Student: The target is a minor capsid protein from the Bacillus cereus group: MQITVITQDTVINRIKEILIEGLLAGIEPAHLVETVQGAAESALGVAHATTIVRTEMSKMYNTGRLVRYTSPENKGFVVALQYDAIIDTRTTHICEHLDGRIIAIDRMDLIMEYSPPNHFQCRSVWLPVTKFETWEDDWSTSVEPQQGFANSTPDIEELRGLAGS

The starting minibinder is: MKMTKEEFEKKAHKFLKKAFKIWRRIKKYERKVKKDSPEYRKAIEIQEKIRDLIHIAYDYSPTSYPRYIKSQ

A model of the two together, with the target as the first chain:
């Protein structure tokens, strides 16, 4: 029983590492999902694997986009981020609240706090706003991420160092 | 292809602008149709594909510029 729990945590951490490395290498997110879903199902069972893989894919997908949008080499091109949610029966109050809102890219503490996922099976993404757009920061913190999700995004400066090396 | 960074940024923005124009039209339609209707679900499906288009358009941005040049 305890050996099984330790093995599951090891598998989950390995899945996270594969997703991070693949996204930093520029591999298409959909291709990564297919690859790790099959392995996760073998290790964890279908229902548990589906929840973990989808939640972790949302996290890694948006982390990879943040790394790209905030590249020091391209400072000043992407100047804000727009939160884009999928609104369906799985969507919670936090993502409905954030959908369509724009946050200035220099507000990184808030961006990291609210980066998707903000609930299980969150399908929200960051979209870029360039310096050539007219835009307004209308970010709101009146609704918080679901418990356990705030600031769950990996340190993008750390990941950028690994990708840039 | 020999381009200044600002020329590249303007081209990347033009691609993004086109993709976002389509995205905005789909989001507007999505908000007008009945939630969870077949039309709403179709709009969501299309929105997911337009996100891919936006990311492709961004990948011609300055963030990708040096890597894209080297890979050719």
């Amino acid at each position: 029983m305890q050996i099984t729990v330790i093995t599951q945590d090891t598998v989950i951490n390995r899945i996270k590492e594969i997703l991070i490395e693949g996204l930093l290498a520029g591999i298409e997110p959909a291709h990564l999902v297919e690859t790790v879903q099959g392995a996760a199902e073998s290790a964890l069972g279908v229902a548990h694997a589906t929840t973990i893989v989808r939640t972790e894919m949302s996290k890694m997908y948006n982390t990879g986009r943040l790394v790209r949008y905030t590249s020091p080499e391209n400072k000043g091109f992407v100047v804000a981020l727009q939160y884009d949610a999928i609104i369906d029966t799985r969507t919670t109050h936090i993502c409905e609240h954030l959908d369509g809102r724009i946050i200035a890219i220099d507000r990184m503490d808030l961006i990291m706090e609210y980066s998707p996922p903000n609930h299980f099976q969150c399908r929200s993404v960051w979209l870029p706003v360039t310096k050539f757009e007219t835009w307004e920061d209308d970010w709101s913190t009146s609704v918080e991420p679901q418990q356990g999700f705030a600031n769950s995004t990996p340190d993008i400066e750390e990941l950028r160092g690994l990708a840039g090396s | 292809m020999k381009m200044t960074k600002e020329e590249f940024e303007k081209k990347a923005h033009k691609f993004l602008k086109k993709a976002f124009k389509i995205w905005r039209r789909i989001k507007k339609y999505e908000r007008k149709v009945k939630k969870d209707s077949p039309e709403y679900r179709k709009a969501i499906e299309i929105q997911e594909k337009i996100r891919d288009l936006i990311h492709i358009a961004y990948d011609y941005s300055p963030t990708s510029y040096p890597r894209y040049i080297k890979s050719q």

Tutor: All structures and binding effects here come from prediction, not measurement.

Student: The first design combines K5H and K17L. Binder Lys5 hydrogen-bonds to the backbone of target Glu73, and Lys17 grazes target Glu133. Does it lose predicted affinity?

Tutor: Yes, a great deal, so the start remains our reference. No reliable binding arrangement emerges. Both mutations remove positive charge near acidic target residues, which may matter.

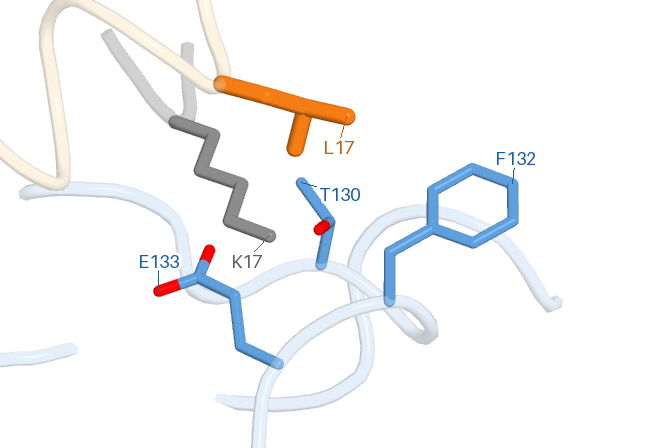
K17L near target Thr130, Phe132 and Glu133, with the old side chain gray, the new one orange and target residues blue. Throughout, dashed lines are the polar contacts of just the one model drawn; a bond that most other predictions lack is treated as absent in the text.

Student: Binder Asp59 forms salt bridges with target Arg65 and Arg68. Summarise the predicted consequence of D59Q.

Tutor: Essentially unaltered binding, and the reference stays. Gln59 makes no lasting contact, so those bridges seem dispensable.

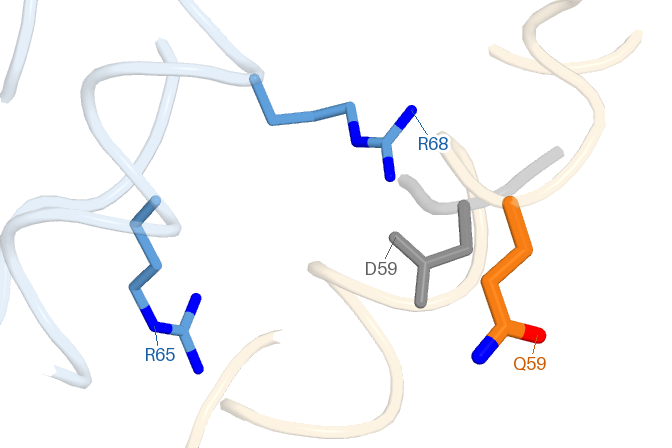
D59Q near target Arg65 and Arg68.

Student: Binder Glu9 touches target Phe77 and Phe132 and pairs with Lys131. Binder Arg51 bonds to target Asp84 and the Arg123 backbone, lying against Ile86 and Val125. Before I order E9V with R51W, is binding expected to suffer?

Tutor: Yes, badly. The model cannot place this binder with confidence. Neither replacement can form the original salt bridge, and tryptophan may be too bulky.

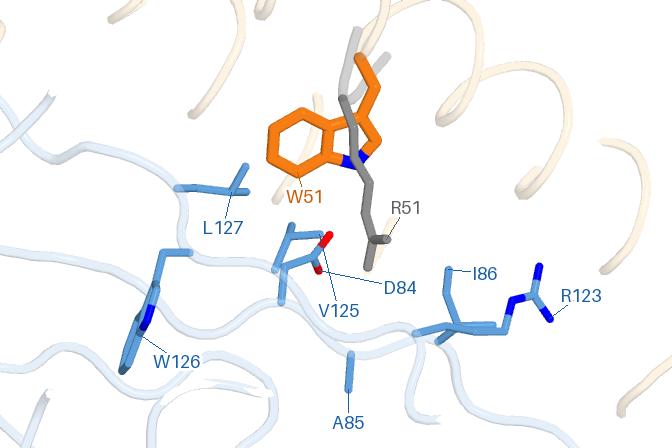
R51W laid onto the reference pose, near target Asp84, Ile86, Arg123 and Val125.

Student: Binder Gln47 hydrogen-bonds to target Asp84 and touches Ile86, much like Arg51. In the model, do Q47E and R51E together tighten or loosen the complex?

Tutor: They loosen it greatly, leaving the placement uncertain. Two new negative charges beside target Asp84 would probably be repelled.

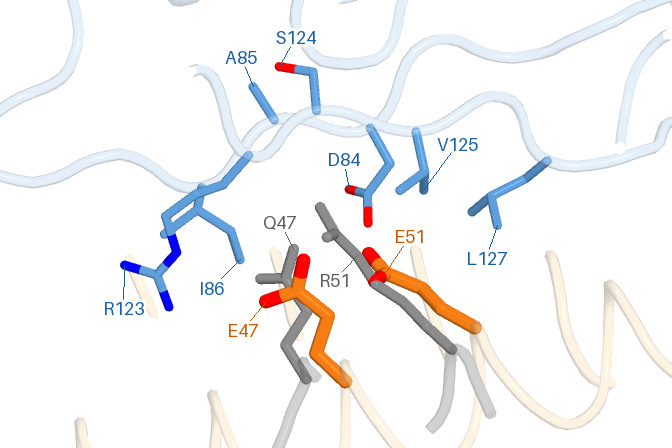
Q47E and R51E laid onto the reference pose, near target Asp84, Ile86 and Arg123.

Student: Next, E9V, at the binder glutamate facing target Lys131, joins K35E, whose lysine brushes target Ile87. True or false: this is predicted to outperform the reference.

Tutor: False, it underperforms, with no dependable pose. Both designs containing E9V fall back, though each has a second mutation that could be responsible.

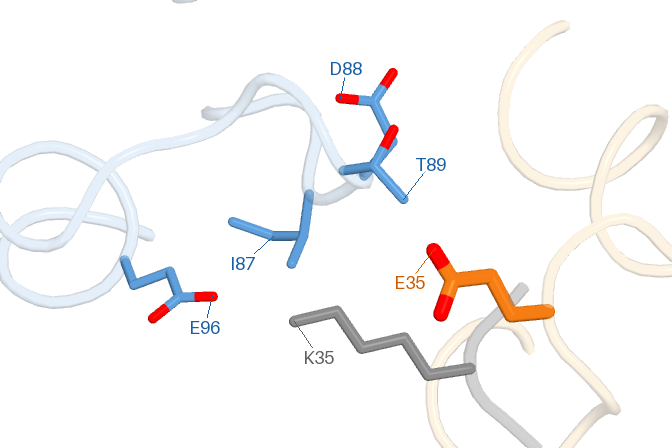
K35E laid onto the reference pose, near target Ile87, Asp88 and Glu96.

Student: Now R51W, at the binder arginine bonded to target Asp84, comes with R67K. Binder Arg67 sits near the like-charged target Arg68. Is predicted affinity lost?

Tutor: Yes, heavily, and the docking is again uncertain. Since R67K preserves charge, I suspect the tryptophan, although it is never tested alone.

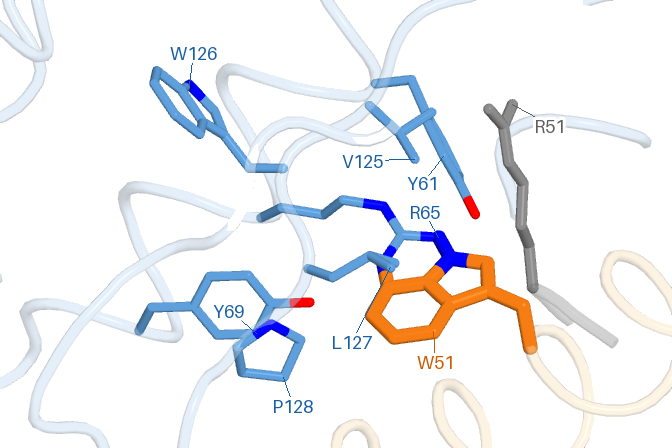
R51W near target Tyr61, Arg65, Val125 and Trp126.

Student: What is the computed consequence of K5R with E48R? Binder Lys5 bonds to target Glu73, while Glu48 skims target Ile86 and Arg123.

Tutor: Greatly reduced binding, without a trustworthy arrangement. Binder Arg48 might repel target Arg123, but the mutations' effects cannot be separated.

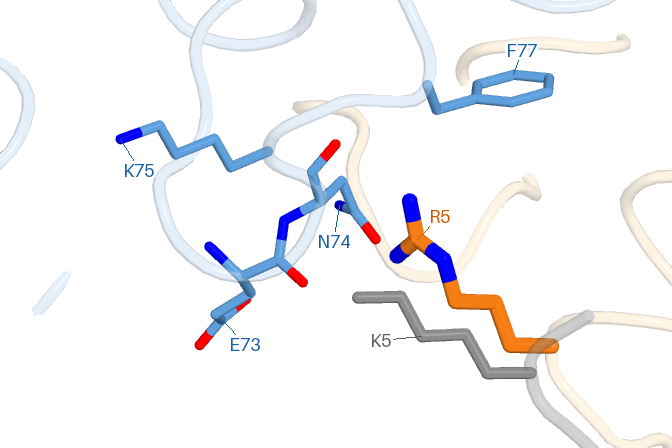
K5R laid onto the reference pose, near target Glu73, Asn74 and Phe77.

Student: K5F changes that same lysine, alongside Y58L. Binder Tyr58 hydrogen-bonds to the target's Arg68 backbone and nestles among Tyr69, Phe77, Val78 and Pro128. Should I expect the pair to hurt binding?

Tutor: Yes, predicted binding suffers, and no convincing complex forms. Leucine lacks tyrosine's hydroxyl and broad ring, so it probably fills that site poorly. K5F may contribute too.

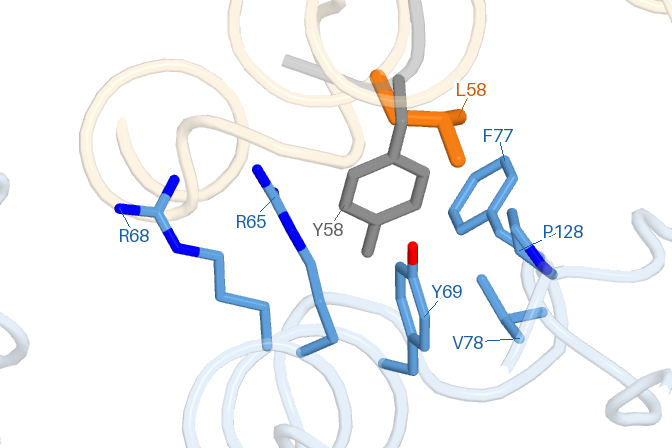
Y58L near target Arg68, Tyr69, Phe77 and Val78.

Student: Binder Pro62, in the loop after the second helix, touches target Asn74 and Phe77, its backbone bonding to Asn74. Does P62G tighten or loosen the modelled complex?

Tutor: It tightens it, and this design becomes the reference. Gly62 has no persistent contact, but binder His55 gains target Val125 and a hydrogen bond to the Trp126 backbone. A more flexible loop may let the helix settle better.

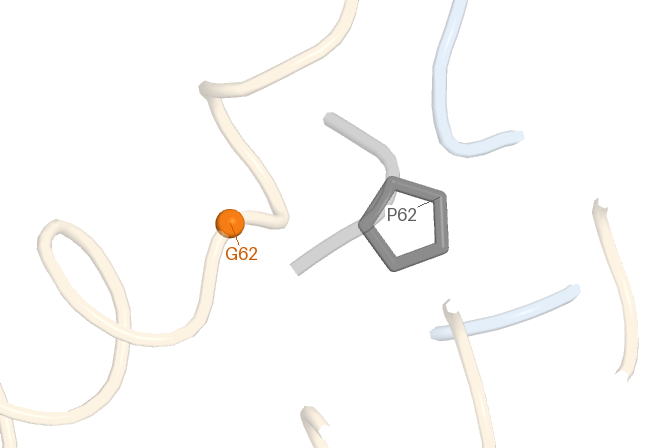
P62G, with the previous binder laid onto the new pose and no target residue close enough to draw.

Student: Binder Ile44 rests on target Ile86, and Asp59 still pairs with target Arg65 and Arg68. True or false: adding I44A and D59L would beat the reference in the model.

Tutor: True, and both carry forward. Ala44 still meets target Ile86, and Leu59 lies along target Arg68. Binder Asp52 now pairs with target Arg65, and binder His55 hydrogen-bonds to target Tyr69. Leucine plausibly suits arginine's hydrocarbon stem, but neither mutation can take sole credit.

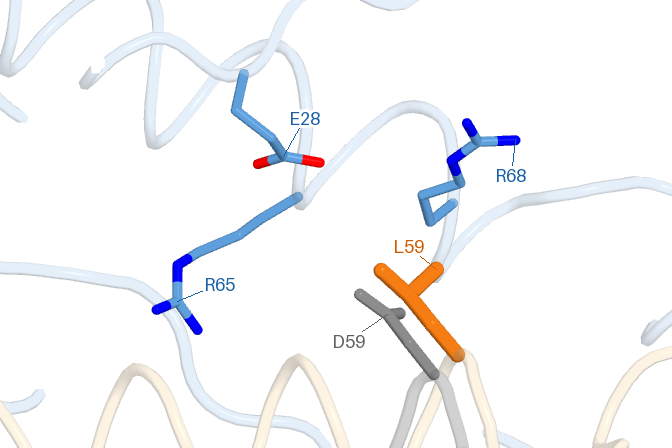
D59L near target Glu28, Arg65 and Arg68.

Student: Binder Glu9 retains target Phe77, Lys131 and Phe132, and binder Asp36 touches target Thr89. Does E9T with D36H lose computed affinity?

Tutor: Yes, by a wide margin. The binder shifts, Thr9 loses contact, and His13 loses its hydrogen bond to target Thr130, although His36 reaches target Asp88 and Thr89. As with valine, a short side chain at 9 may fail to anchor the first helix.

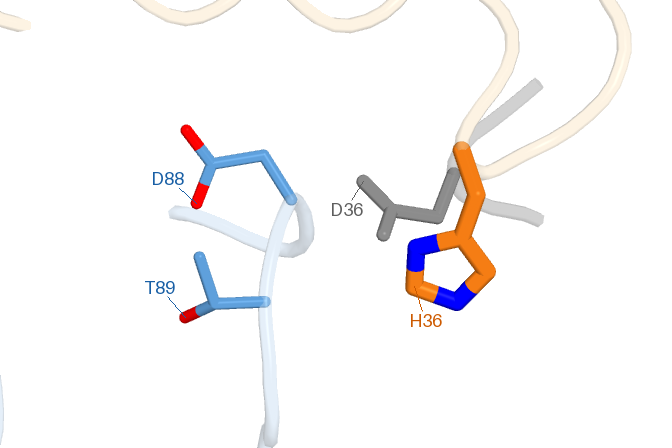
D36H near target Asp88 and Thr89.

Student: Binder Ile54 sits against target Leu127 and Pro128. Summarise the prediction for I54M.

Tutor: Sharply reduced binding. Met54 keeps only Leu127, while binder His55 and Leu59 lose packing against target Tyr69 and Arg68, respectively. Branched isoleucine seems to fit this hydrophobic patch better than flexible methionine.

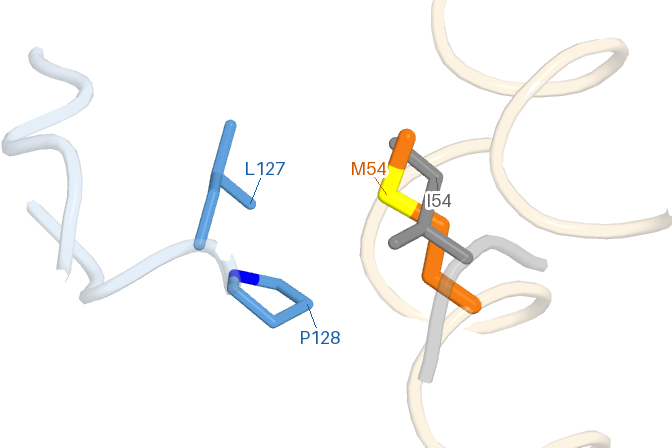
I54M near target Leu127 and Pro128.

Student: Binder Ser64 only brushes target Asn74. Before ordering S64G, should I expect it to hurt?

Tutor: Yes, modelled binding suffers. Gly64 grazes target Glu73 and Asn74, while distant binder His13 loses target Thr130 and Glu133. The local contacts do not explain this.

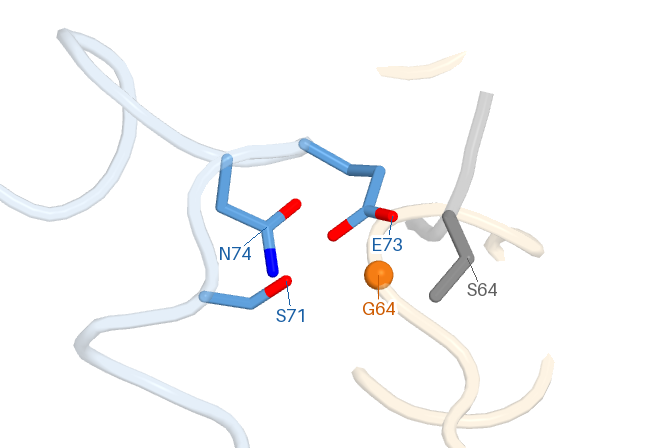
S64G, with the previous binder laid onto the new pose, near target Ser71, Glu73 and Asn74.

Student: Binder Ala44 touches target Ile86. Does A44G tighten or loosen the predicted complex?

Tutor: It loosens it. Gly44 hardly reaches Ile86, and binder Lys35 loses target Ile87. Alanine's methyl apparently supplies enough packing, whereas glycine offers none and tends to destabilise helices.

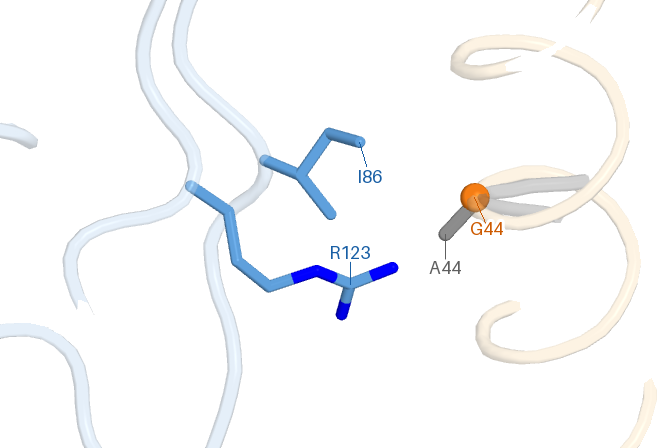
A44G near target Ile86 and Arg123.

Student: Binder Phe20 covers target Leu127 and Pro128. True or false: F20L is expected to outperform the reference.

Tutor: False, it should underperform. Leu20 loses Leu127 and only skims Pro128 and Glu133 on the target. It is probably too small to span the patch.

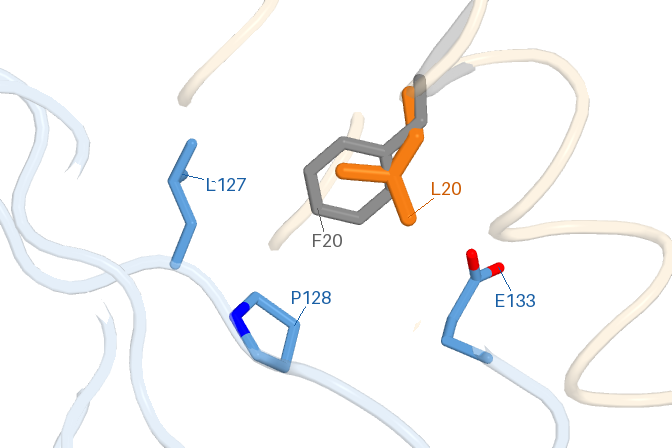
F20L near target Leu127, Pro128 and Glu133.

Student: Binder Arg67 has no stable target contact in this reference. Does R67E lose predicted affinity?

Tutor: No, it is about preserved, and the reference stands. Glu67 finds no lasting partner either, which may be why reversing the charge matters so little.

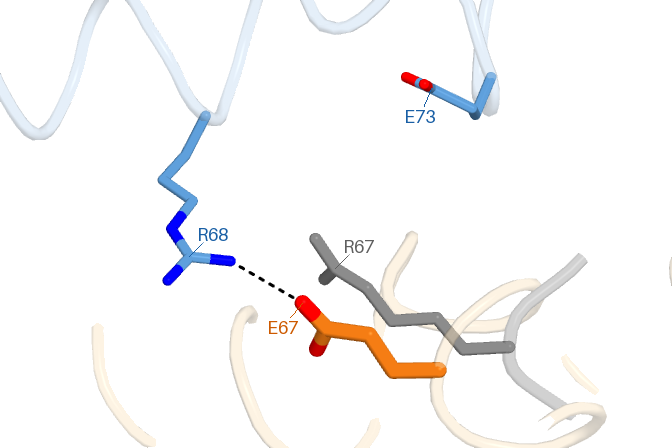
R67E near target Arg68 and Glu73.

Student: Binder Gln47 and Arg51 both bond to target Asp84 and touch Ile86, with Arg51 providing a salt bridge. What is the computed consequence of Q47H with R51Q?

Tutor: Enhanced binding, making this the reference. His47 hydrogen-bonds to target Asp84 and lies against it and Ile86. Gln51 gives up the salt bridge but hydrogen-bonds to Asp84 and keeps the bonds to the target's Asp84 and Arg123 backbones. The site seems to need hydrogen-bond donors more than positive charge, though we only see these mutations together.

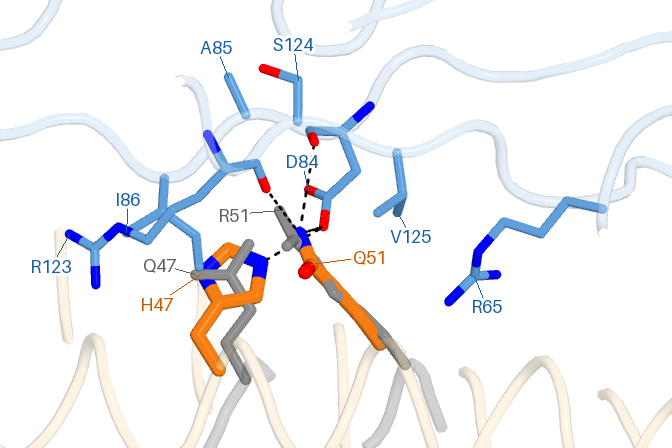
Q47H and R51Q near target Asp84, Ile86, Arg123 and Val125.

Student: Binder Lys5 now only grazes target Glu73. Before I order K5F alone, is it predicted to hurt?

Tutor: Yes, it is. Phe5 makes no steady contact, and binder Thr63 loses target Asn74 and Phe77. Lysine may suit the acidic neighbourhood, but charge alone would not explain the earlier K5R design.

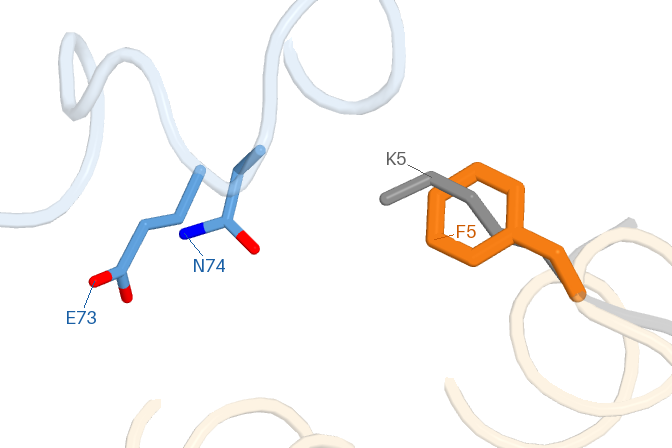
K5F near target Glu73 and Asn74.

Student: Binder His47 engages target Asp84 and Ile86, while binder Tyr65 has no regular partner. Do H47Y and Y65F tighten or loosen the modelled complex?

Tutor: They loosen it severely, and no credible pose remains. Tyrosine may be too large at 47, though Y65F could affect the binder's own structure.

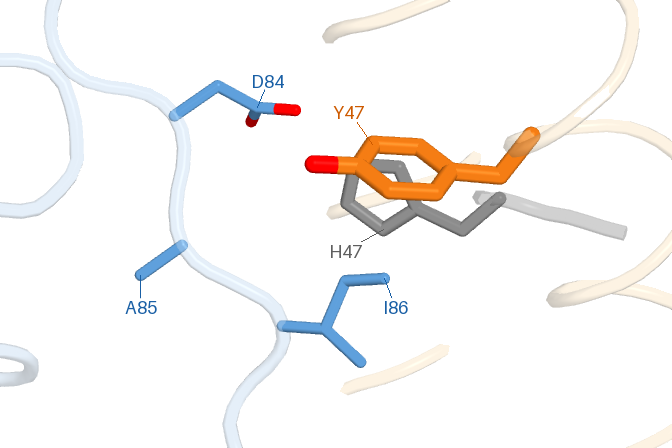
H47Y laid onto the reference pose, near target Asp84, Ala85 and Ile86.

Student: Which design is best overall?

Tutor: The one carrying I44A, Q47H, R51Q, D59L and P62G. It has a confidently modelled interface and is predicted to bind far better than the start: MKMTKEEFEKKAHKFLKKAFKIWRRIKKYERKVKKDSPEYRKAAEIHEKIQDLIHIAYLYSGTSYPRYIKSQ

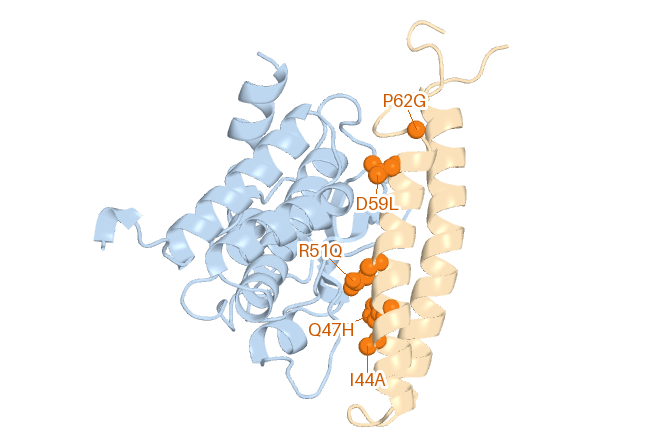
The final complex, with the target pale blue, the binder pale orange and side chains differing from the start as orange spheres.

Student: What does this target want from a binder?

Tutor: The predictions favor hydrogen-bond donors around target Asp84, supplied by binder Trp23, His47 and Gln51, with Lys27 adding a salt bridge. Target Leu127 and Pro128 favor aromatic Phe20 and branched Ile54 on the binder. Binder Tyr58 fills the site around target Tyr69, Phe77 and Val78, while binder Glu9 and His13 hold the stretch from target Thr130 to Glu133.

Elsewhere on the binder, the models favor keeping Lys5 and Ser64, with a small hydrophobic residue at 44, leucine at 59 and glycine at 62. They disfavor glycine at 44, leucine at 20 and methionine at 54. On the weaker evidence of paired mutations, they also argue against acidic or bulky aromatic residues at 47 and 51, short side chains at 9, and losing the ring at 58.